Substitutions in a nanobody modelled against an antibiotic biosynthesis monooxygenase

Target, an Actinomycetes antibiotic biosynthesis monooxygenase or one domain of it: MFAVTRLRVPEDDVPAFTAAVDALLAALAARPGHRGGDVGRCVDDPALWALVTRWDGVGAYRRALSAAEVKIAGAPVWVHALDEPGVYDPI

Starting nanobody, numbered sequentially along the chain: QVQLQESGGGLEQPGGSLRLSCATSGVIIRDYDVGWYRQAPGKQRELVATFLIRGGIEYADFVEGRFTISRDNAKNTVYLQMNGLRPEDTAVYYCHASKLFKSGTGMYVYWGQGTQVTVSS

Predicted complex (target, then binder):
């Protein structure tokens, strides 16, 4: 499966956000069932960002989000996140 | 607005005891993973103990039965009873609450301002 989290990041927050999301991606990559991850800035709307991660399953993803190291690294990232559906089963 | 307010830190001798309290508002603590982390100078923040939303309690390995987490749902308060204190327990202790977004694409994470625990010989 893959998860997509979209985020709105004010320009003043971008340096702190990019450091935080790099730490979050590293923490997630250490979790069981992690298959890949990437973060990107929207070409057409520079305030909009997307975090994409791939996992063996929804259970692996949910366990990763609950890990202490991921909670610590993720806190400054999730404050920018849109709370919208973003967990997908690939076809 | 979510607020987490720690109290009960202080100076103690090795082998001593302290009880930390975390008063919460803006959350119902049984709906969150809620508990305690700590951070010593020059080290990364680490889990000490937490209640899990799905039930049960998680303790870090270094706790080894010396600390006990408890809660009072009516007072919306979480406690950490710390016994057998050692100099390596010296740190700022943070109350923590977290839960997944309804969407599952992220997590609400809240921290208190921290309370200092100092264990000196």
């Amino acid at each position: 499966m893959f998860a997509v989290t979209r985020l709105r990041v004010p320009e003043d927050d971008v340096p702190a956000f990019t450091a935080a999301v790099d730490a979050l991606l590293a923490a997630l990559a250490a979790r069981p069932g992690h298959r890949g991850g990437d973060v990107g800035r929207c070409v057409d709307d520079p305030a909009l960002w997307a975090l994409v991660t791939r996992w063996d399953g929804v259970g692996a993803y949910r366990r990763a989000l609950s890990a202490a190291e991921v909670k610590i690294a993720g806190a400054p990232v999730w404050v920018h996140a849109l709370d919208e559906p973003g967990v997908y089963d690939p076809i | 607005q979510v607020q987490l307010q720690e109290s009960g830190g202080g100076l103690e001798q090795p082998g001593g005891s302290l009880r930390l309290s975390c008063a919460t508002s803006g959350v119902i603590i049984r709906d969150y993973d809620v508990g305690w982390y700590r951070q010593a100078p020059g080290k990364q923040r680490e889990l000490v103990a937490t209640f899990l939303i799905r039930g049960g309690i998680e303790y870090a390995d270094f706790v080894e039965g010396r600390f006990t987490i408890s809660r009072d749902n009516a007072k919306n308060t979480v406690y950490l009873q710390m016994n057998g204190l050692r100099p390596e327990d010296t740190a700022v202790y943070y109350c923590h609450a977290s839960k997944l977004f309804k969407s599952g694409t992220g997590m609400y994470v809240y921290w208190g301002q921290g309370t200092q625990v100092t264990v000196s010989s």

All structures and binding outcomes here were predicted by computation, and none was measured in an assay.

(1) The mutant S103D+G106Y, in the binder's CDR3, scored far below its parent, the starting design, and could not be placed reliably on the target. S103 had hydrogen-bonded to target D83 and the backbone of E84, while G106 had only grazed target Y61 and W78. Charge repulsion from the aspartate or crowding by the tyrosine could have been responsible.

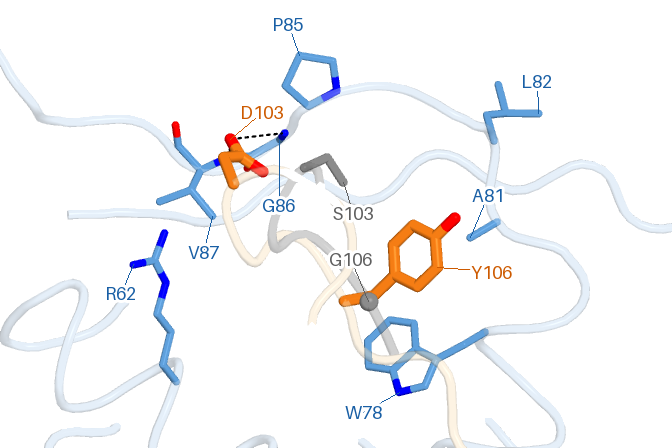
S103D+G106Y near target R62, W78 and G86, with old side chains in gray, new ones in orange and target residues in blue. Throughout, dashed lines are the polar contacts of just the one model drawn; the text follows the consensus of the predictions, so the two can differ.

(2) D33N+L100T was predicted to impair binding severely, and its position on the target was uncertain. D33, in CDR1, had formed a salt bridge with target K71, and L100, in CDR3, had rested against target L65. Neutralizing the aspartate was a plausible cause, although the substitutions were not tested apart.

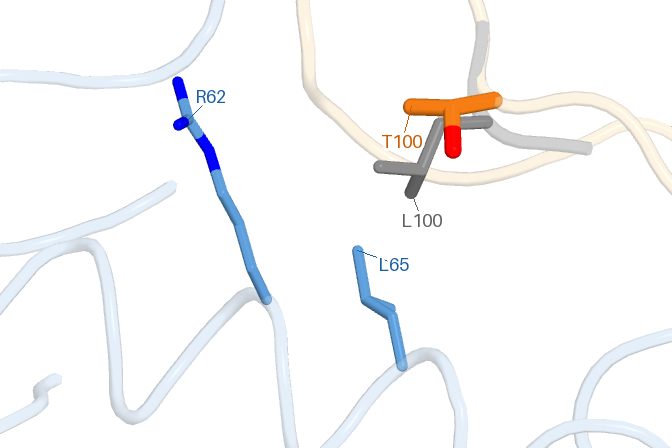
L100T beside target R62 and L65.

(3) Y108H, in CDR3, was predicted to improve binding and became the parent. The tyrosine had hydrogen-bonded to target D83, which the shorter histidine scarcely reached. Nearby, binder M107 exchanged its packing against target K71 for contact with W78. These changes did not clearly explain the gain.

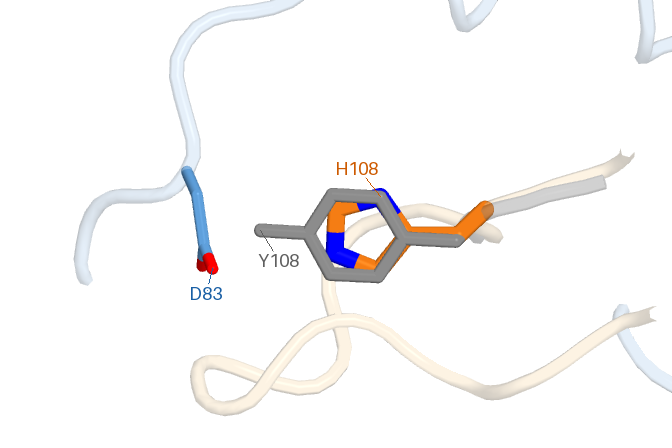
Y108H beside target D83.

(4) With G104S, the score was essentially unchanged, and the parent was kept. The backbone of this CDR3 glycine had hydrogen-bonded to target R62; serine bonded to R62 through its side chain and to target Y61 through its backbone. Binder T105 and M107 also gained contacts, so a small polar residue appeared to fit without adding a net advantage.

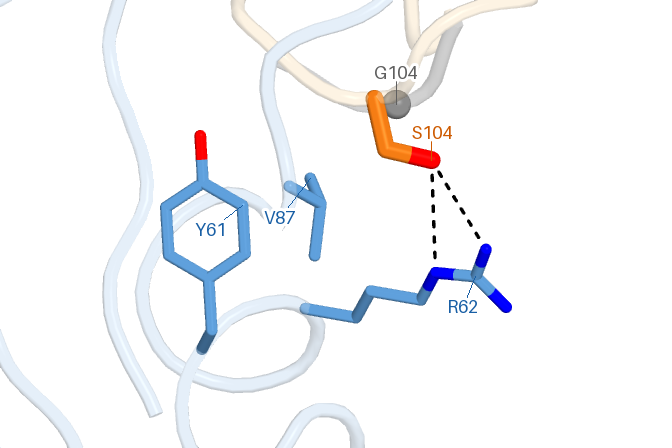
G104S with target Y61, R62 and V87.

(5) The F101N mutant was predicted to bind much more weakly. The CDR3 phenylalanine had lain against target A81 and D83, whereas asparagine made no lasting contact. Despite some new contacts along the loop, binder S103 lost its hydrogen bonds to D83 and L100 left target L65. The large nonpolar ring probably both covered this patch and positioned its neighbors.

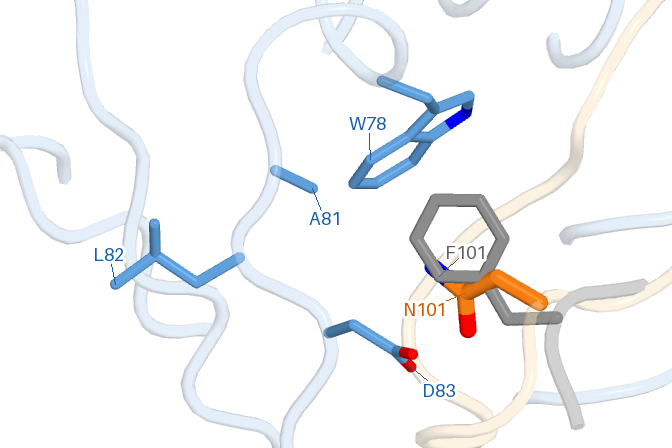
F101N near target W78, A81 and D83.

(6) F101L+T105D was far less likely to bind, by the model, which found no dependable arrangement for the pair. Besides replacing the ring at 101, it altered a CDR3 threonine that had hydrogen-bonded to target T5 and the backbone of E84 and packed against G86. An aspartate near that acidic target loop may have been unfavorable, but either substitution could have caused the drop.

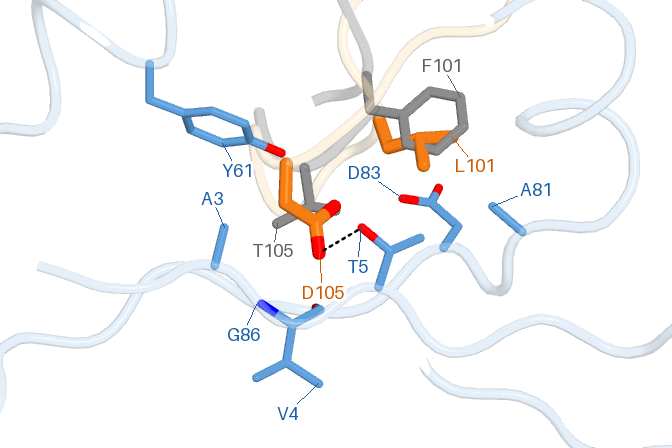
F101L+T105D near target T5, A81, D83 and G86.

(7) V109D scored far below the parent. Like the CDR3 valine it replaced, the aspartate touched target A75, but contacts from the binder's framework were lost: Y37 with target A68, and W111 with target I72. A short, charged side chain against a nonpolar helical surface may have disturbed the adjacent packing.

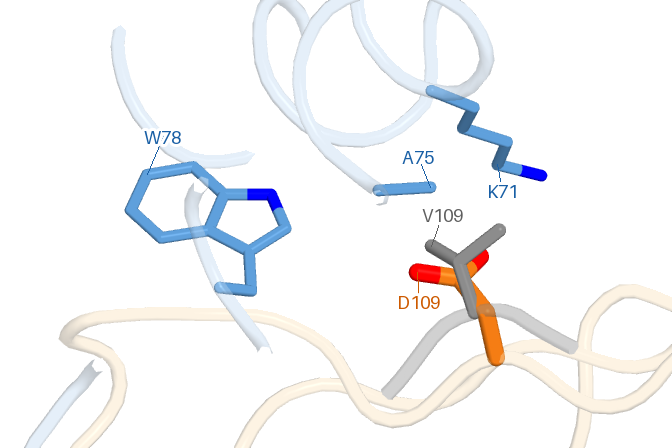
V109D beside target K71, A75 and W78.

(8) Predicted binding fell sharply with T105F, for which no reliable complex emerged. Threonine had fitted against target G86 while hydrogen-bonding to T5 and the E84 backbone. Phenylalanine lacks the hydroxyl and is much bulkier, suggesting that this site needed a small polar residue.

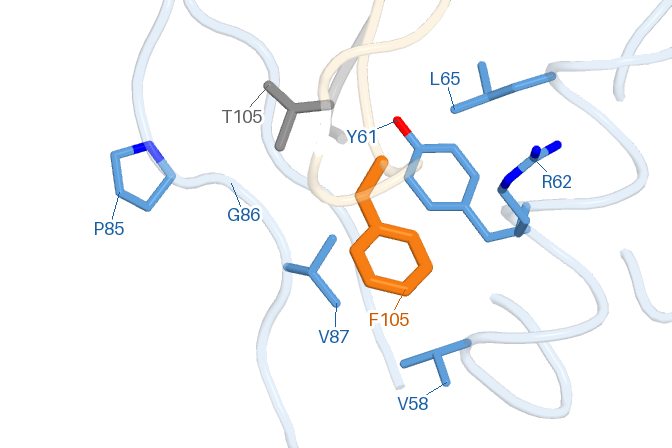
T105F among target Y61, R62, P85 and G86.

(9) S103G+V109F was predicted to bind far more weakly, with no trustworthy placement. The mutant removed the serine side chain that had engaged target D83 and E84, and put a large ring where valine had met target A75. The contributions of the two could not be separated.

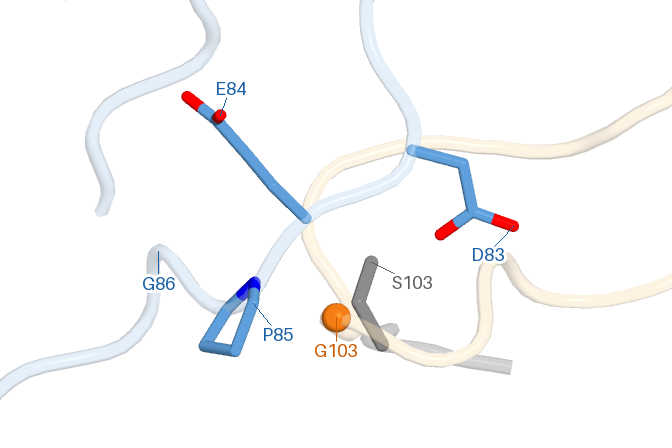
S103G beside target D83, E84, P85 and G86.

(10) The model rated F101W+S103V much less likely to bind and left its orientation unresolved. Both positions had contacted target D83 in the parent. Tryptophan may have been too large for the phenylalanine's place beside target A81, or the branched, nonpolar valine may have suited the acidic loop poorly.

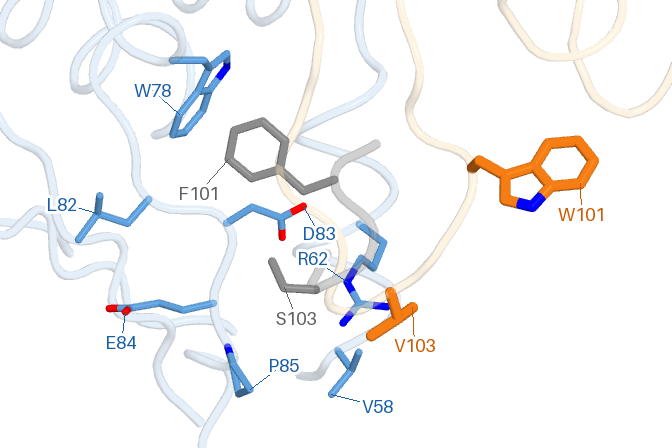
F101W+S103V, laid onto the parent's pose, near target W78, D83 and E84.

(11) L100P+V109E scored level with the parent and was not carried forward. Proline gave up the leucine's contact with target L65. Glutamate kept the valine's contact with target A75, also lay along K71 and W78, and hydrogen-bonded to the A75 backbone. Its extra length may have allowed packing that aspartate could not achieve, though a gain at one position could have masked a loss at the other.

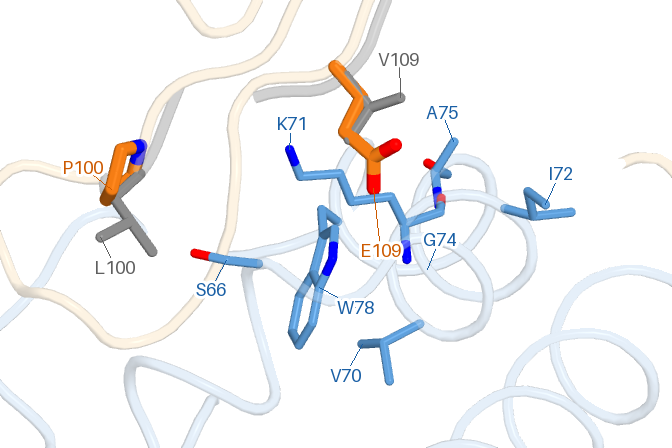
L100P+V109E near target S66, K71, A75 and W78.

(12) For S103R+G104Y, a severe loss of binding was predicted, and no convincing complex formed. The small parent residues had brought the CDR3 backbone within hydrogen-bonding distance of target D83 and R62. Arginine might have complemented the acidic target loop in charge, but the two large side chains together probably prevented so close an approach.

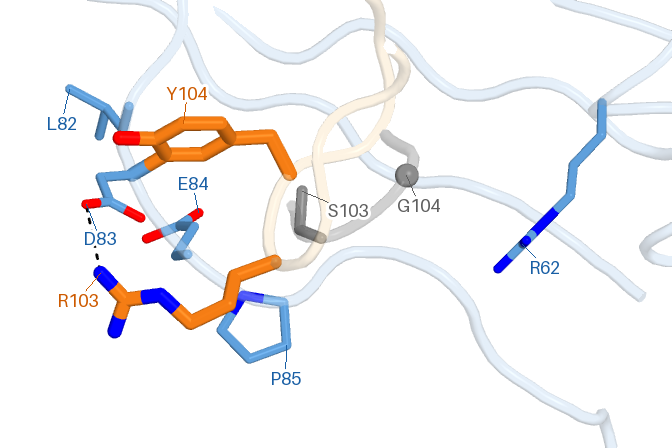
S103R+G104Y near target R62, D83 and E84.

(13) D33P+K102V also scored far below the parent and could not be positioned with confidence. K102, in CDR3, had bonded to target D83 through its backbone, which valine could in principle still do. Proline could not preserve the salt bridge from D33 to target K71. As in mutant 2, that loss was a likely contributor but was not isolated.

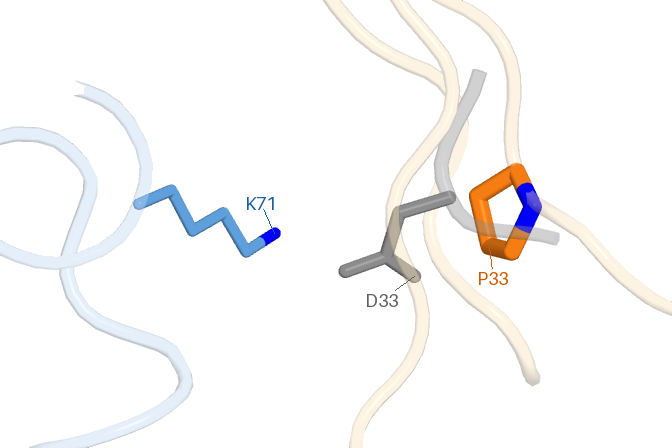
D33P, laid onto the parent's pose, beside target K71.

(14) F101I+T105D was predicted to impair binding greatly, leaving the interface undefined. It removed the ring lying on target A81 and D83 and placed a charge where threonine had met target T5, E84 and G86. The result matched mutant 6, but because both carried T105D, neither showed whether an aliphatic residue could serve at 101.

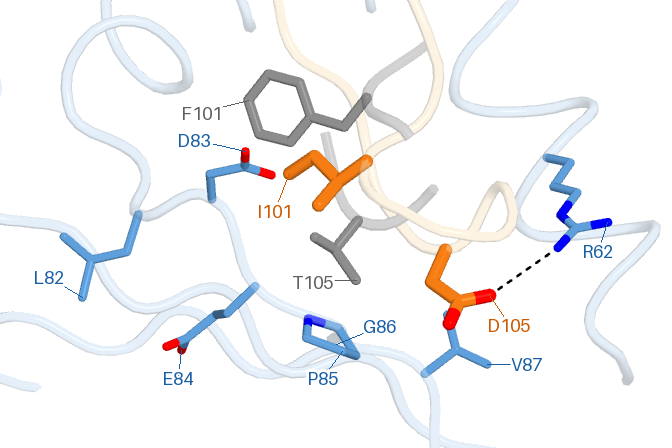
F101I+T105D near target D83, E84 and G86.

(15) L100P+M107W was predicted to bind more tightly and became the parent. In CDR3, methionine had touched target L65 and W78; tryptophan spread across S66, K71 and W78 and hydrogen-bonded to the L65 backbone. Binder S103 gained a backbone bond to target R62, while T105 lost its bonds to target T5 and E84, and S98 no longer packed against K71. Proline again made no persistent contact, so the broad indole was the likelier source of the gain, though a change in loop shape could have contributed.

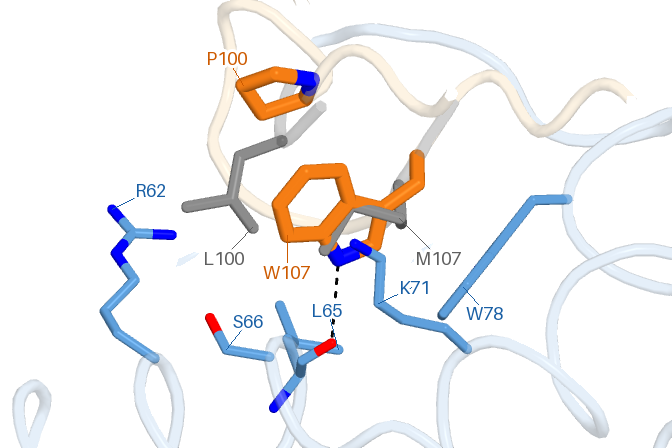
L100P+M107W with target L65, S66, K71 and W78.

(16) Binding was much less likely, by the model, with T105I, which had no well-defined position on the target. In this parent the threonine's only steady contact was with target G86. Isoleucine retains the branching but is larger and has no hydroxyl, so this result, like T105F, pointed to a need for small size, polarity or both.

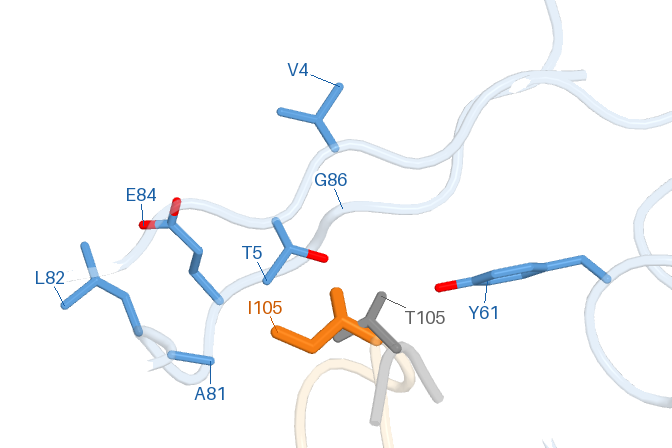
T105I near target T5, Y61, E84 and G86.

(17) H108Y+V109Q scored above the parent and replaced it. The histidine had made no stable contact, and the returning tyrosine restored the hydrogen bond to target D83, although binder S103 stopped packing against that residue. Valine had touched target A75 and W78; glutamine instead lay along K71 and hydrogen-bonded to its backbone. The new polar contacts may have explained the gain, but neither substitution was tested alone in this parent.

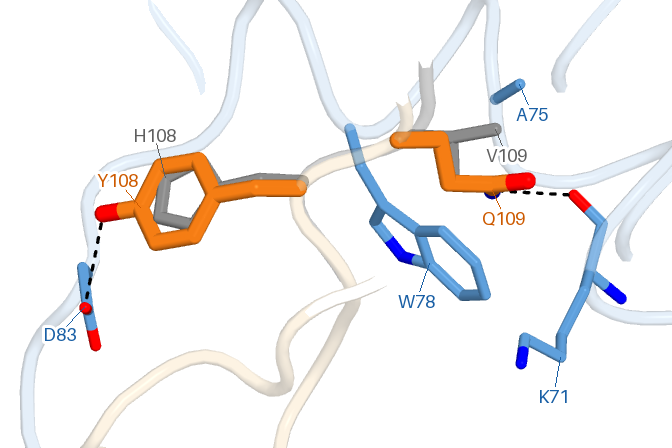
H108Y+V109Q with target K71, A75, W78 and D83.

(18) R30S+V34I left predicted binding about the same and was not adopted. Neither CDR1 position held a contact with the target before or after substitution, which was consistent with the neutral result. Binder W107 lost its contact with target S66 at no evident cost.

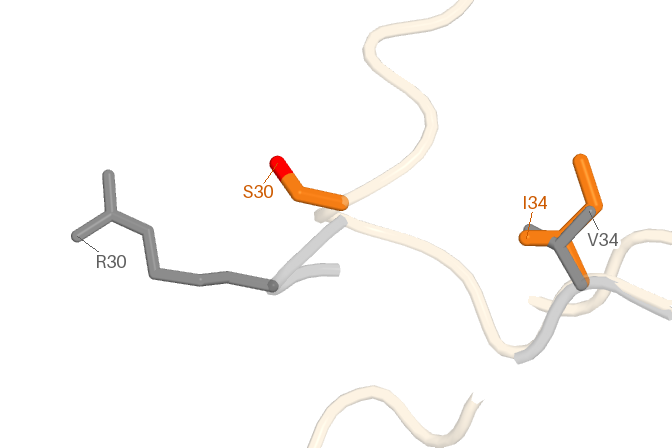
R30S+V34I, with no target residue close enough to be drawn.

(19) I29V+S103G scored on a par with the parent, which was retained. Position 29, in CDR1, stayed clear of the target. Glycine at 103 lost the serine's side-chain bond to target D83 and its contacts with R62 and E84, but kept the backbone bond to D83 and added one to G86. Binder Y108 gained packing against D83, while W107 left target S66. The hydroxyl thus seemed dispensable here, casting suspicion on V109F in mutant 9, although that parent differed.

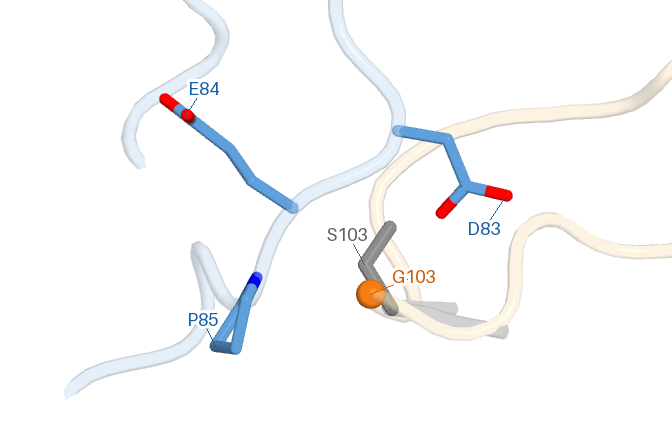
S103G beside target D83, E84 and P85.

The best design was mutant 17, which differed from the start by L100P+M107W+V109Q, position 108 having reverted to tyrosine. It scored far above the starting design, and its interface was predicted with confidence.

Final sequence: QVQLQESGGGLEQPGGSLRLSCATSGVIIRDYDVGWYRQAPGKQRELVATFLIRGGIEYADFVEGRFTISRDNAKNTVYLQMNGLRPEDTAVYYCHASKPFKSGTGWYQYWGQGTQVTVSS

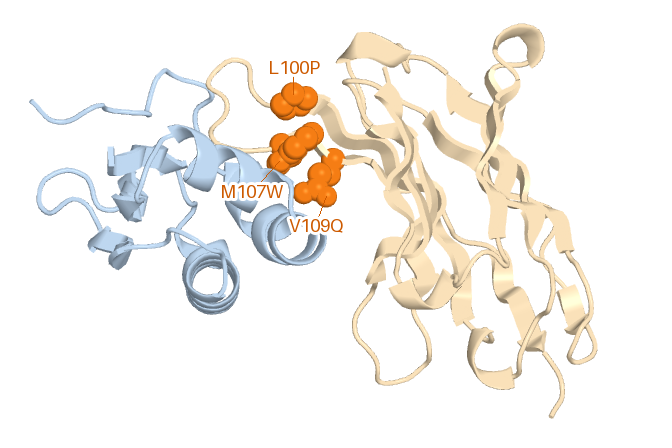
The final complex, with the target in pale blue, the binder in pale orange and side chains that differ from the start as orange spheres.

The predictions favored a binder that engaged both the target's helical surface and its A81–G86 loop. On the helices, target K71 was met by an acidic residue at binder 33, a hydrogen bond from S98 and a broad aromatic residue at 107, which also reached target W78. A long polar side chain, preferably glutamine, suited 109 in the combinations tried. Framework residues Y37, R45 and W111 covered target I72, and L47 met A68.

Along the target loop, the model favored phenylalanine at binder 101, serine or glycine at 103 and 104 so that the backbone could approach target D83 and R62, and threonine at 105 against G86. Tyrosine at 108 bonded to D83, though histidine had been preferred in the starting background. Position 100 needed no direct contact.

The clearest substitutions to avoid, by these predictions, were asparagine at 101, larger hydrophobic residues at 105 and aspartate at 109. Removing the charge at 33, adding bulk at 103, 104 or 106, and placing acids at 103 or 105 also appeared unfavorable, but were tested only alongside other substitutions.